Researcher: The target is ribosomal-protein-L7p-serine acetyltransferase from Cyclobacteriaceae.

Target sequence: MKIELDPDFCLHPLQPSYAKSLFGILTGHRSHFSRWLPFVNDLFSIEQTEKYIRESQLLWAAKRDFSFAILKNNRARGLISAKDLNWLEKSTELGYWLDPTLQNKGIMTNALNCLIEFLIREHGFRTFWIKCAQSNLSSQRVAIKAGFALMGVESREGRENAEIFHIYCREA

Starting binder: MRARRYIIYLYRRDPRGRMVLVRRWFFRTRDRDIVDRWLDWNRGRYDRDGSGEYDFELVELPEA

Co-folded model of the target and the binder:
């Protein structure tokens, strides 16, 4: 299955054949991604990306997460996920990243809208969360353009100078 | 229809049985239901097995 965005882009469930492209983007822009995705600091092999993808397939089968590659002309250029799906409350957290060379073109906003519409239509989801670091202005801009509203702030305790996170919400 | 302020505290029980604060969530909203939905979603994430490892406290702050 896939979710069409426009003629050049779609969302497709993660699969091992995307590992090389996703690994290459993450490691080719390591300083950019490691600010927001700490695991990138320890990402040194394609096998780690393949393992992550296989784990995402298990989480999908368990109805815990739905993770997608963002494909441009069939090549994986980013990732968008519905995480910690709650089937009783019909709520989930959305997470995403995109190849920095494709940023500021409305691609992620479109991906968010289409994924949310899919979750509403096919599964009756009602509440969508995005959590972004306060200093991650780009991710926050995407959430706002996708119709999310700033609702709250998360403070993580037990870490010196812990970063503040903004909590965005969109309701169906 | 006035926005109200809420804090949710998340505690984790340490090995000695004491509760240690690990998260705070601050909300400012006219819709109390959204705060309750955030709390319920996190209860589902943190207390999947009902072990009592995590505990939550919701406080509505008084008007300024």
């Amino acid at each position: 299955m896939k979710i069409e965005l426009d003629p050049d882009f779609c969302l497709h469930p993660l699969q091992p054949s995307y590992a090389k492209s996703l690994f290459g983007i993450l490691t080719g822009h390591r300083s950019h991604f490691s600010r927001w995705l700490p695991f990138v600091n320890d990402l040194f092999s394609i096998e780690q990306t393949e393992k992550y993808i296989r784990e995402s397939q298990l989480l999908w089968a368990a109805k815990r997460d739905f993770s997608f590659a963002i494909l441009k002309n069939n090549r994986a250029r980013g990732l968008i996920s519905a995480k910690d799906l709650n089937w009783l409350e019909k709520s989930t957290e959305l997470g995403y990243w995109l190849d920095p060379t494709l940023q500021n073109k409305g691609i992620m906003t479109n991906a968010l809208n289409c994924l949310i519409e899919f979750l509403i239509r096919e599964h009756g989801f009602r509440t969508f969360w995005i959590k972004c670091a306060q200093s991650n202005l780009s991710s926050q801009r995407v959430a706002i353009k996708a119709g999310f509203a700033l609702m709250g702030v998360e403070s993580r305790e037990g870490r010196e100078n812990a970063e503040i996170f903004h909590i965005y919400c969109r309701e169906a | 229809m006035r926005a109200r302020r809420y804090i949710i505290y998340l505690y984790r029980r340490d090995p000695r049985g004491r509760m240690v604060l690990v998260r705070r969530w601050f909300f400012r909203t006219r819709d109390r239901d959204i705060v309750d939905r955030w709390l319920d979603w996190n209860r589902g994430r943190y207390d999947r097995d009902g072990s009592g490892e995590y505990d939550f406290e919701l406080v509505e702050l008084p008007e300024a």

Modeller: Nothing here is measured in a lab; the structures and the effect of each change are computer predictions.

Researcher: How does the binder fare with W to F at position 25?

Modeller: It is predicted to fare worse. On the binder's second strand, W25 hydrogen-bonds to the target's E154 and rests against both E154 and I167. The smaller phenylalanine has no hydrogen-bond donor and keeps only the E154 packing. Either loss could contribute, and W25 stays.

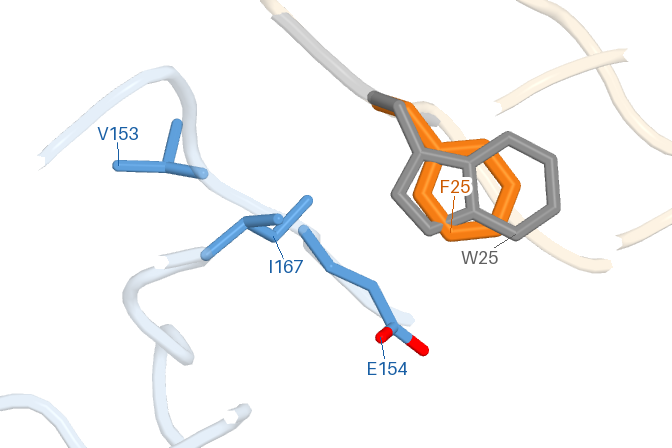
W to F at position 25 near the target's E154 and I167, with the old side chain gray, the new one orange and target residues blue. Dashes in these pictures mark polar contacts in a single prediction; the text counts only contacts that most of the models share.

Researcher: Which way would binding move with I to V at position 34 and R to F at position 48?

Modeller: Downward, the prediction says. In the binder's first helix, V34 still reaches the target's W129 and M151 but lets go of C169 and E171. The loop residue R48 has a salt bridge to the target's D84, whereas F48 finds no lasting partner. This variant cannot separate the two effects.

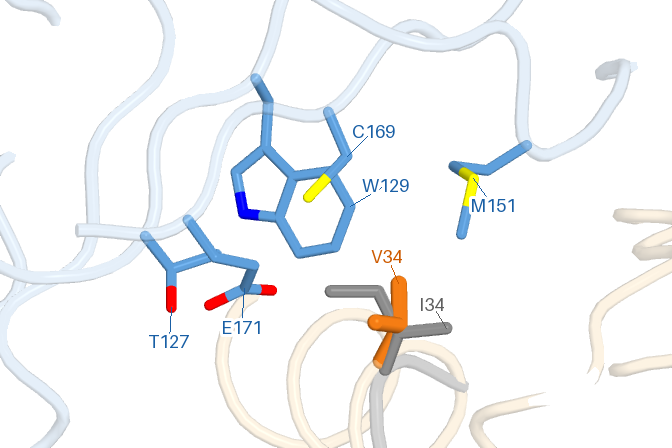
I to V at position 34, with the target's W129, M151, C169 and E171.

Researcher: Does F to V at position 26, with I to V at position 34, match the starting design?

Modeller: Predicted binding is about equal, so the start stays. Binder residue 26 pairs with the target's V153 through its backbone, which valine does too. V34 gives up the same contacts as before, hinting that position 48 was the costlier change in the previous variant.

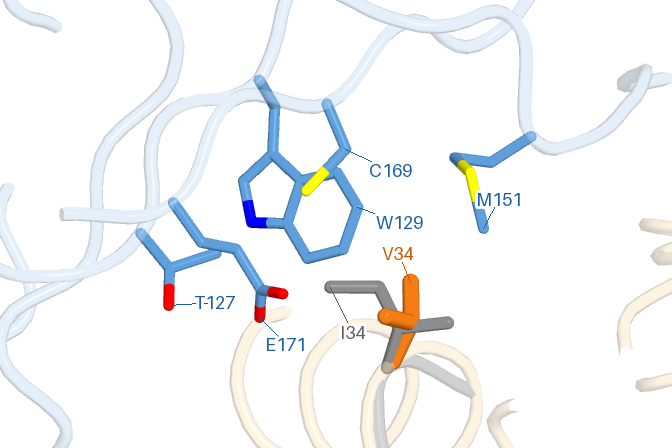
I to V at position 34 beside the target's W129 and M151.

Researcher: How does R to Q at position 37, with R to E at position 45, compare?

Modeller: Far worse in the prediction, with no reliable placement of the binder. These helix arginines form salt bridges, R37 to the target's E171 and R45 to its D84. Glutamine removes one positive charge and glutamate reverses the other, plausibly a poor match for those acids.

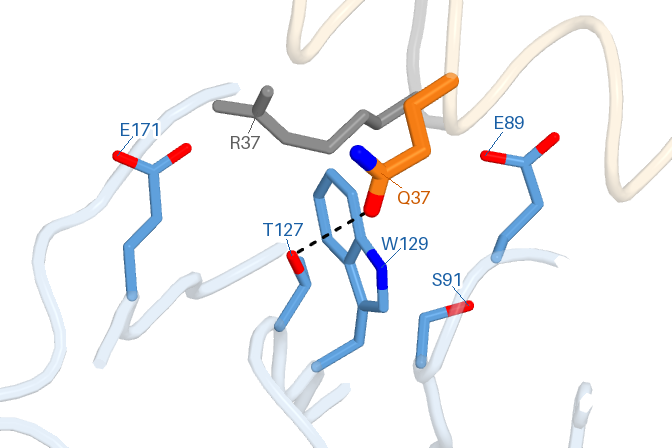
R to Q at position 37, with the target's T127, W129 and E171.

Researcher: Suppose we change R to I at position 23, F to K at position 27, R to L at position 28 and I to V at position 34?

Modeller: Predicted binding falls steeply, and the docking becomes uncertain. Along the binder's strand, R23 originally forms a salt bridge with the target's E154, F27 lies against M151, G152 and I167, and R28 bonds to M151 through the backbone. Removing that salt bridge and putting a charge on a nonpolar patch are both suspects, while V34 was tolerated earlier.

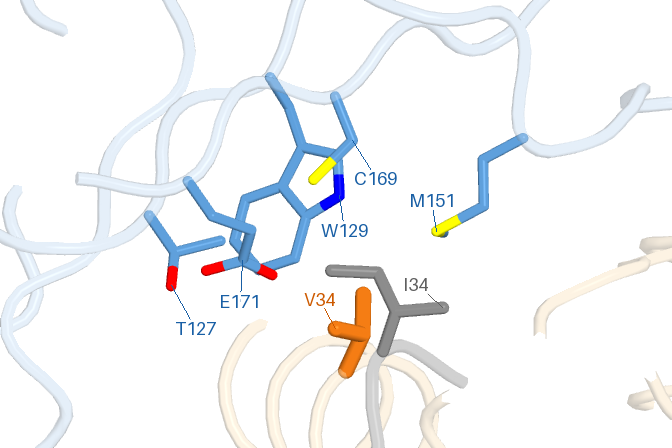
I to V at position 34, shown with the target's M151, W129 and C169.

Researcher: Is binding retained with R to Y at position 24 and F to Y at position 27?

Modeller: It is predicted to fall far short, leaving no trustworthy complex to inspect. R24 has a backbone bond to the target's S155 and a salt bridge to E157, and tyrosine cannot supply that charge. At 27, the added hydroxyl may suit the surface around the target's M151 poorly.

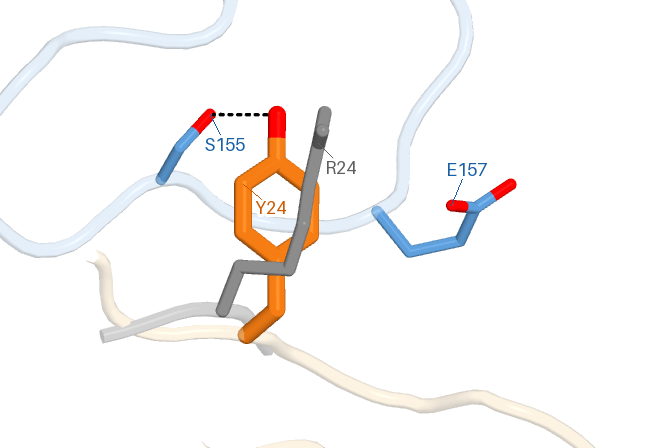
R to Y at position 24, with the target's S155 and E157.

Researcher: How does the binder do with L to R at position 21 and F to Y at position 26?

Modeller: Better, by prediction, making this the best design so far. R21 leans on the target's E157 as leucine did, and Y26 keeps the backbone bond to V153. The binder's R24 now also presses against E157, while F27 slips off I167. Positive charge near E157 may help, but the contacts don't clearly explain the gain.

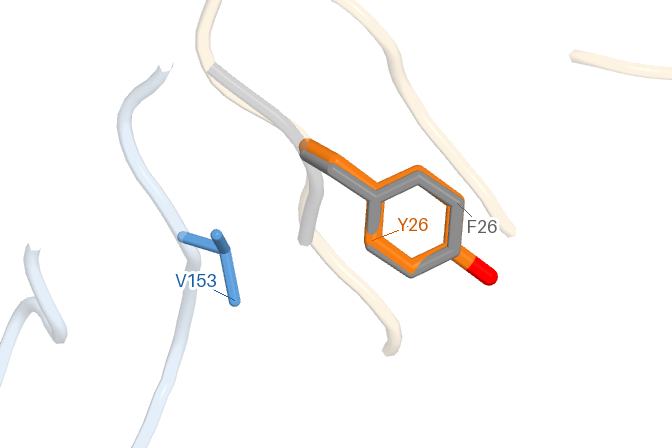
F to Y at position 26 beside the target's V153.

Researcher: Where does binding go if that design takes R to Y at position 23, F to Q at position 27, I to F at position 34 and R to L at position 45?

Modeller: Sharply down in the model, which cannot settle on a bound arrangement. The changes remove the charges facing the target's E154 and D84, put a polar group by M151, and add bulk against W129. Any of these could be responsible.

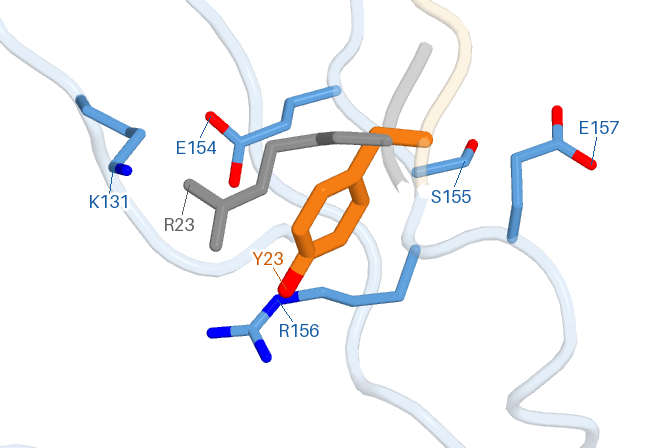
R to Y at position 23, with the variant overlaid on the earlier design's pose near the target's K131, E154 and R156.

Researcher: Does F to L at position 27, with I to T at position 34, keep pace with the best design so far?

Modeller: It falls far short in the prediction. L27 holds the target's M151 but loses G152. T34 keeps W129, loses M151 and hydrogen-bonds to E171 instead of packing against it. Binder residues R28 and W38 pick up contacts with M151, but these apparently cannot replace the nonpolar fit of F27 and I34.

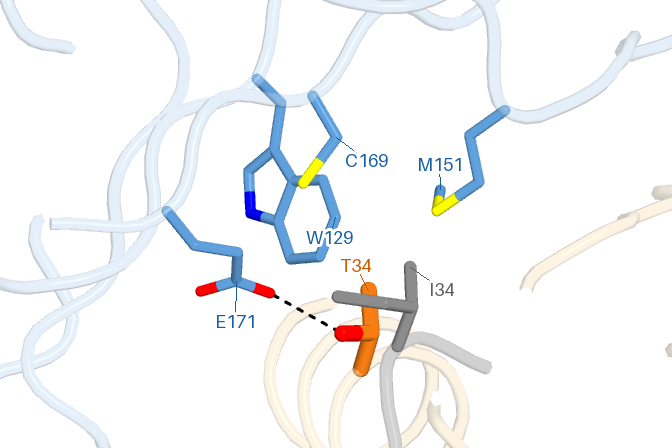
I to T at position 34, with the target's W129, M151 and E171.

Researcher: How does R to K at position 37 fare?

Modeller: About equally, as modelled, so it isn't adopted. Lysine preserves the salt bridge to the target's E171. It loses a hydrogen bond to T127, but moves clear of the positive R126 and touches W129. Either positive side chain seems to serve.

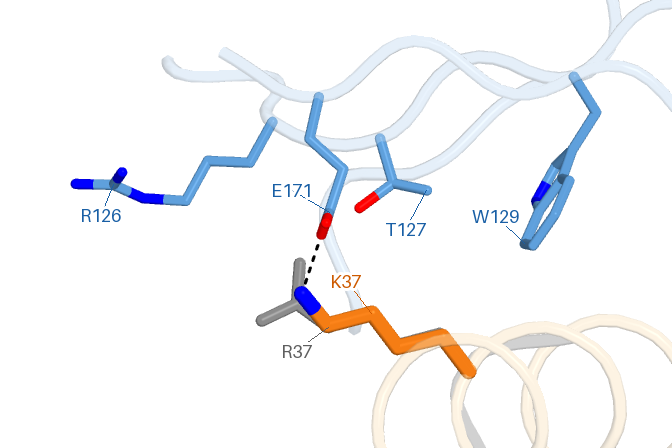
R to K at position 37, with the target's R126, T127, W129 and E171.

Researcher: Which way would R to N at position 45 move binding?

Modeller: A long way down, the model suggests. Asparagine still touches the target's D84, but it is short and neutral, and the salt bridge disappears. As the only change, it points to a need for a long, positive side chain here.

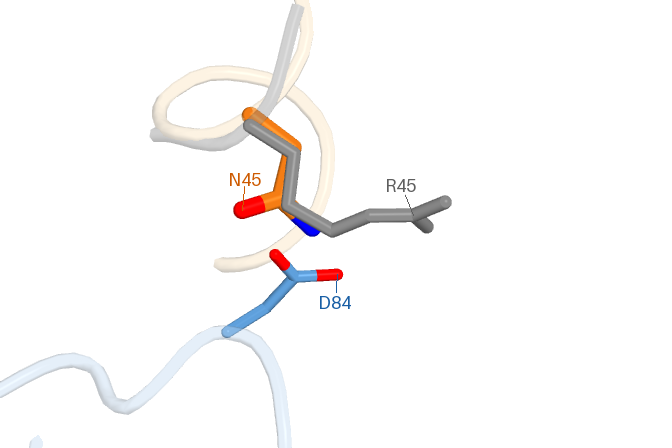
R to N at position 45 beside the target's D84.

Researcher: Take W to Y at position 25, R to K at position 37, D to R at position 40 and R to K at position 45. Does that exceed, match or trail the best design so far?

Modeller: It exceeds it in predicted binding, and all four changes carry forward. On the helix, D40 faced the target's E89 with the same charge, whereas R40 forms a salt bridge to it. K45 bridges to both D84 and E93, despite the nearby K131, and K37 keeps E171. Y25 retains only its packing on E154, while the binder's F27 regains I167 and W38 reaches K131. Better charge pairing is a plausible cause, though no change can claim the gain alone.

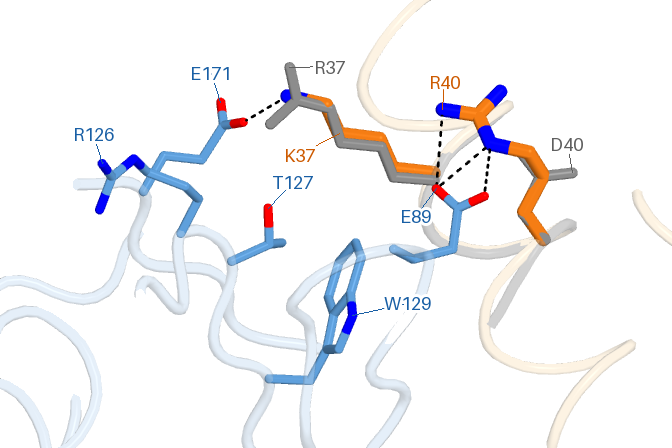
R to K at position 37 and D to R at position 40, with the target's E89, W129 and E171.

Researcher: How does K to R at position 37, with W to Y at position 41, compare with that?

Modeller: Predicted binding is much the same, and neither is kept. R37 maintains the salt bridge to the target's E171. On the same helix, W41 hydrogen-bonds to the target's D84 backbone and sits among D84, S91, T92, E93 and W129. Y41 adds N86 and bonds to the K83 and E93 backbones as well, while F27 loses I167 and I34 loses E171. Extra hydrogen bonds bring no evident net benefit.

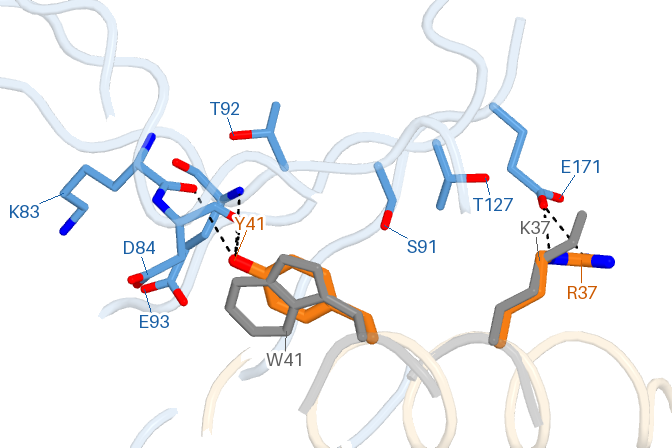
W to Y at position 41 and K to R at position 37, with the target's K83, D84, E93 and E171.

Researcher: What would W to S at position 38 do to binding?

Modeller: Lower it, according to the prediction. W38 spans the target's W129, K131 and I167, but serine reaches only W129. The binder's W41 also loses its hold on D84, though Y25 gains I167. The large ring probably both fills space and supports its helix neighbour.

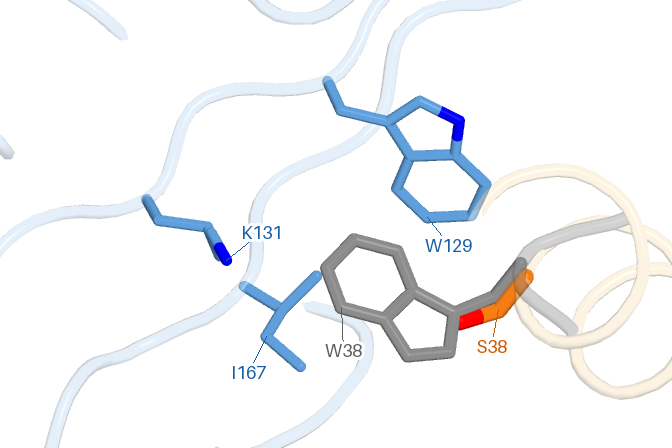
W to S at position 38, with the target's W129, K131 and I167.

Researcher: Does binding hold with R to E at position 21, R to L at position 24, Y to H at position 25 and R to A at position 48?

Modeller: It is predicted to fall short. E21 drifts off the target's E157, perhaps repelled. L24 keeps the backbone bond to S155 but loses the E157 salt bridge, and A48 no longer touches R64. H25 gains a hydrogen bond to E154 and contact with I167, apparently too little to compensate.

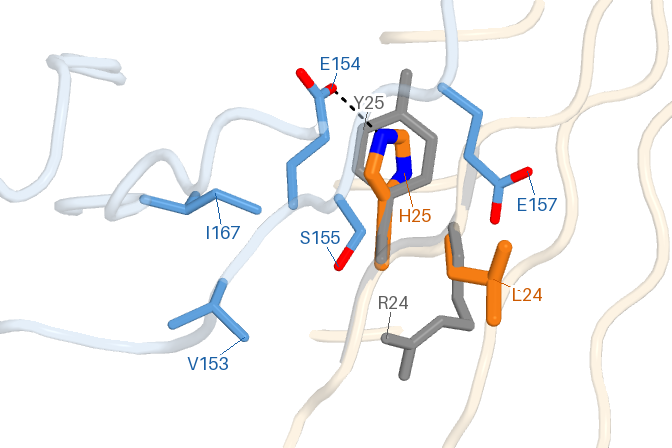
R to L at position 24 and Y to H at position 25, with the target's E154, S155, E157 and I167.

Researcher: How does W to F at position 41 fare?

Modeller: Better in the model, and it becomes the best design so far. F41 gives up the hydrogen bond to the target's D84 backbone, keeps tryptophan's packing partners and adds N86. A compact, nonpolar ring may simply fit better. Tyrosine also reached N86, and the binder's F27 and I34 lose the same contacts as they did then, so contacts alone don't explain the gain.

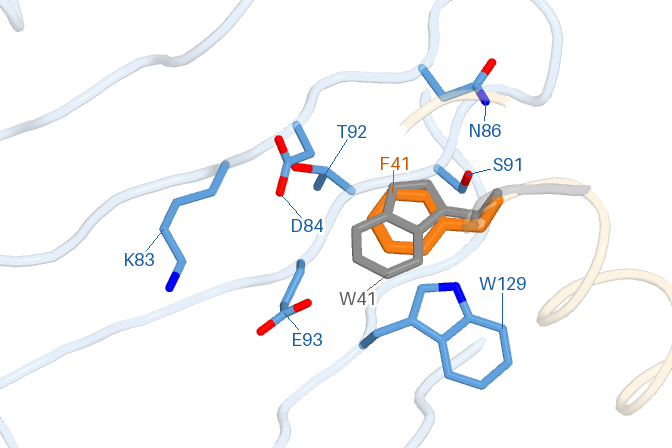
W to F at position 41 among the target's D84, N86, S91, E93 and W129.

Researcher: Where would F to Y at position 27, with R to Q at position 48, take that design?

Modeller: Toward much weaker predicted binding. Y27 still lies on the target's M151 and G152, and Q48 replaces a like-charge pairing with a hydrogen bond to R64. Elsewhere, the binder's Y25 and I34 gain contacts while W38 leaves K131. None of this accounts for so large a drop, though both positions have been changed in other losing variants.

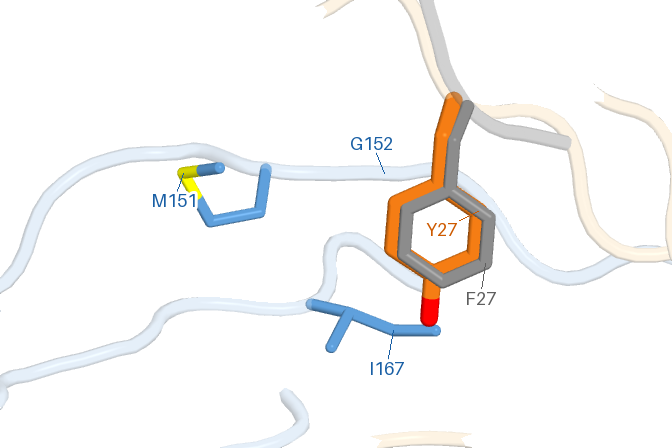
F to Y at position 27, with the target's M151, G152 and I167.

Researcher: Does R to E at position 21, with F to L at position 41, retain binding?

Modeller: It falls far short, by prediction. E21 only grazes the target's similarly charged E157. L41 keeps N86 and W129 but loses D84, S91, T92 and E93, suggesting that leucine cannot cover the site as a flat ring does. The two effects aren't separated.

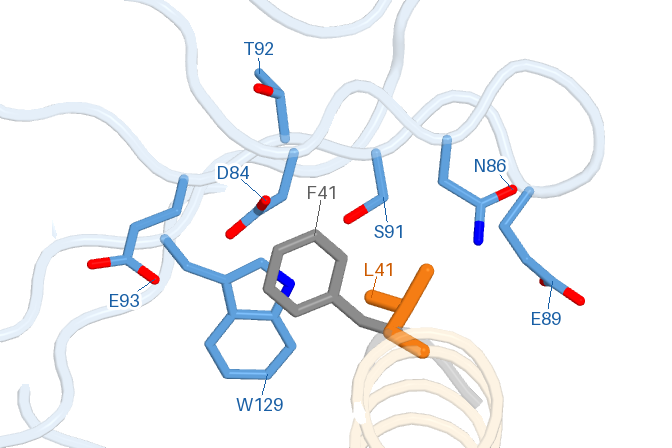
F to L at position 41, with the target's D84, N86, S91, E93 and W129.

Researcher: Which design is best overall?

Modeller: The one completed by W to F at position 41, which also carries R21, Y25, Y26, K37, R40 and K45. It is predicted to bind far better than the start, with a confidently modelled interface.

Final binder: MRARRYIIYLYRRDPRGRMVRVRRYYFRTRDRDIVDKWLRFNRGKYDRDGSGEYDFELVELPEA

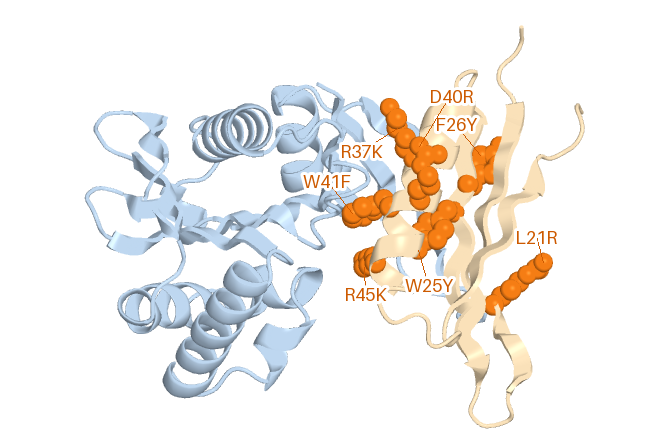
The final complex, with the target pale blue, the binder pale orange and side chains that differ from the start as orange spheres.

Researcher: What does this target want from a binder?

Modeller: The predictions favor a strand whose backbone at 22, 24 and 26 pairs with the target's E157, S155 and V153, alongside a helix covering W129. They favor nonpolar F27 and I34 by the target's M151, with valine apparently tolerable at 34, a bulky W38 over W129 and I167, and an aromatic ring at 41, preferably phenylalanine.

Around that core, they favor positive side chains facing the target's acids: 21 and 24 by E157, 23 by E154, 37 by E171, 40 by E89 and 45 by D84 and E93. Of these, position 45 has the clearest evidence.

They disfavor removing the charge at 45, shrinking W38 and swapping tryptophan for phenylalanine at 25. Replacing F27 or R48, or placing an acid at 21, always accompanied weaker predicted binding, though never as a lone change.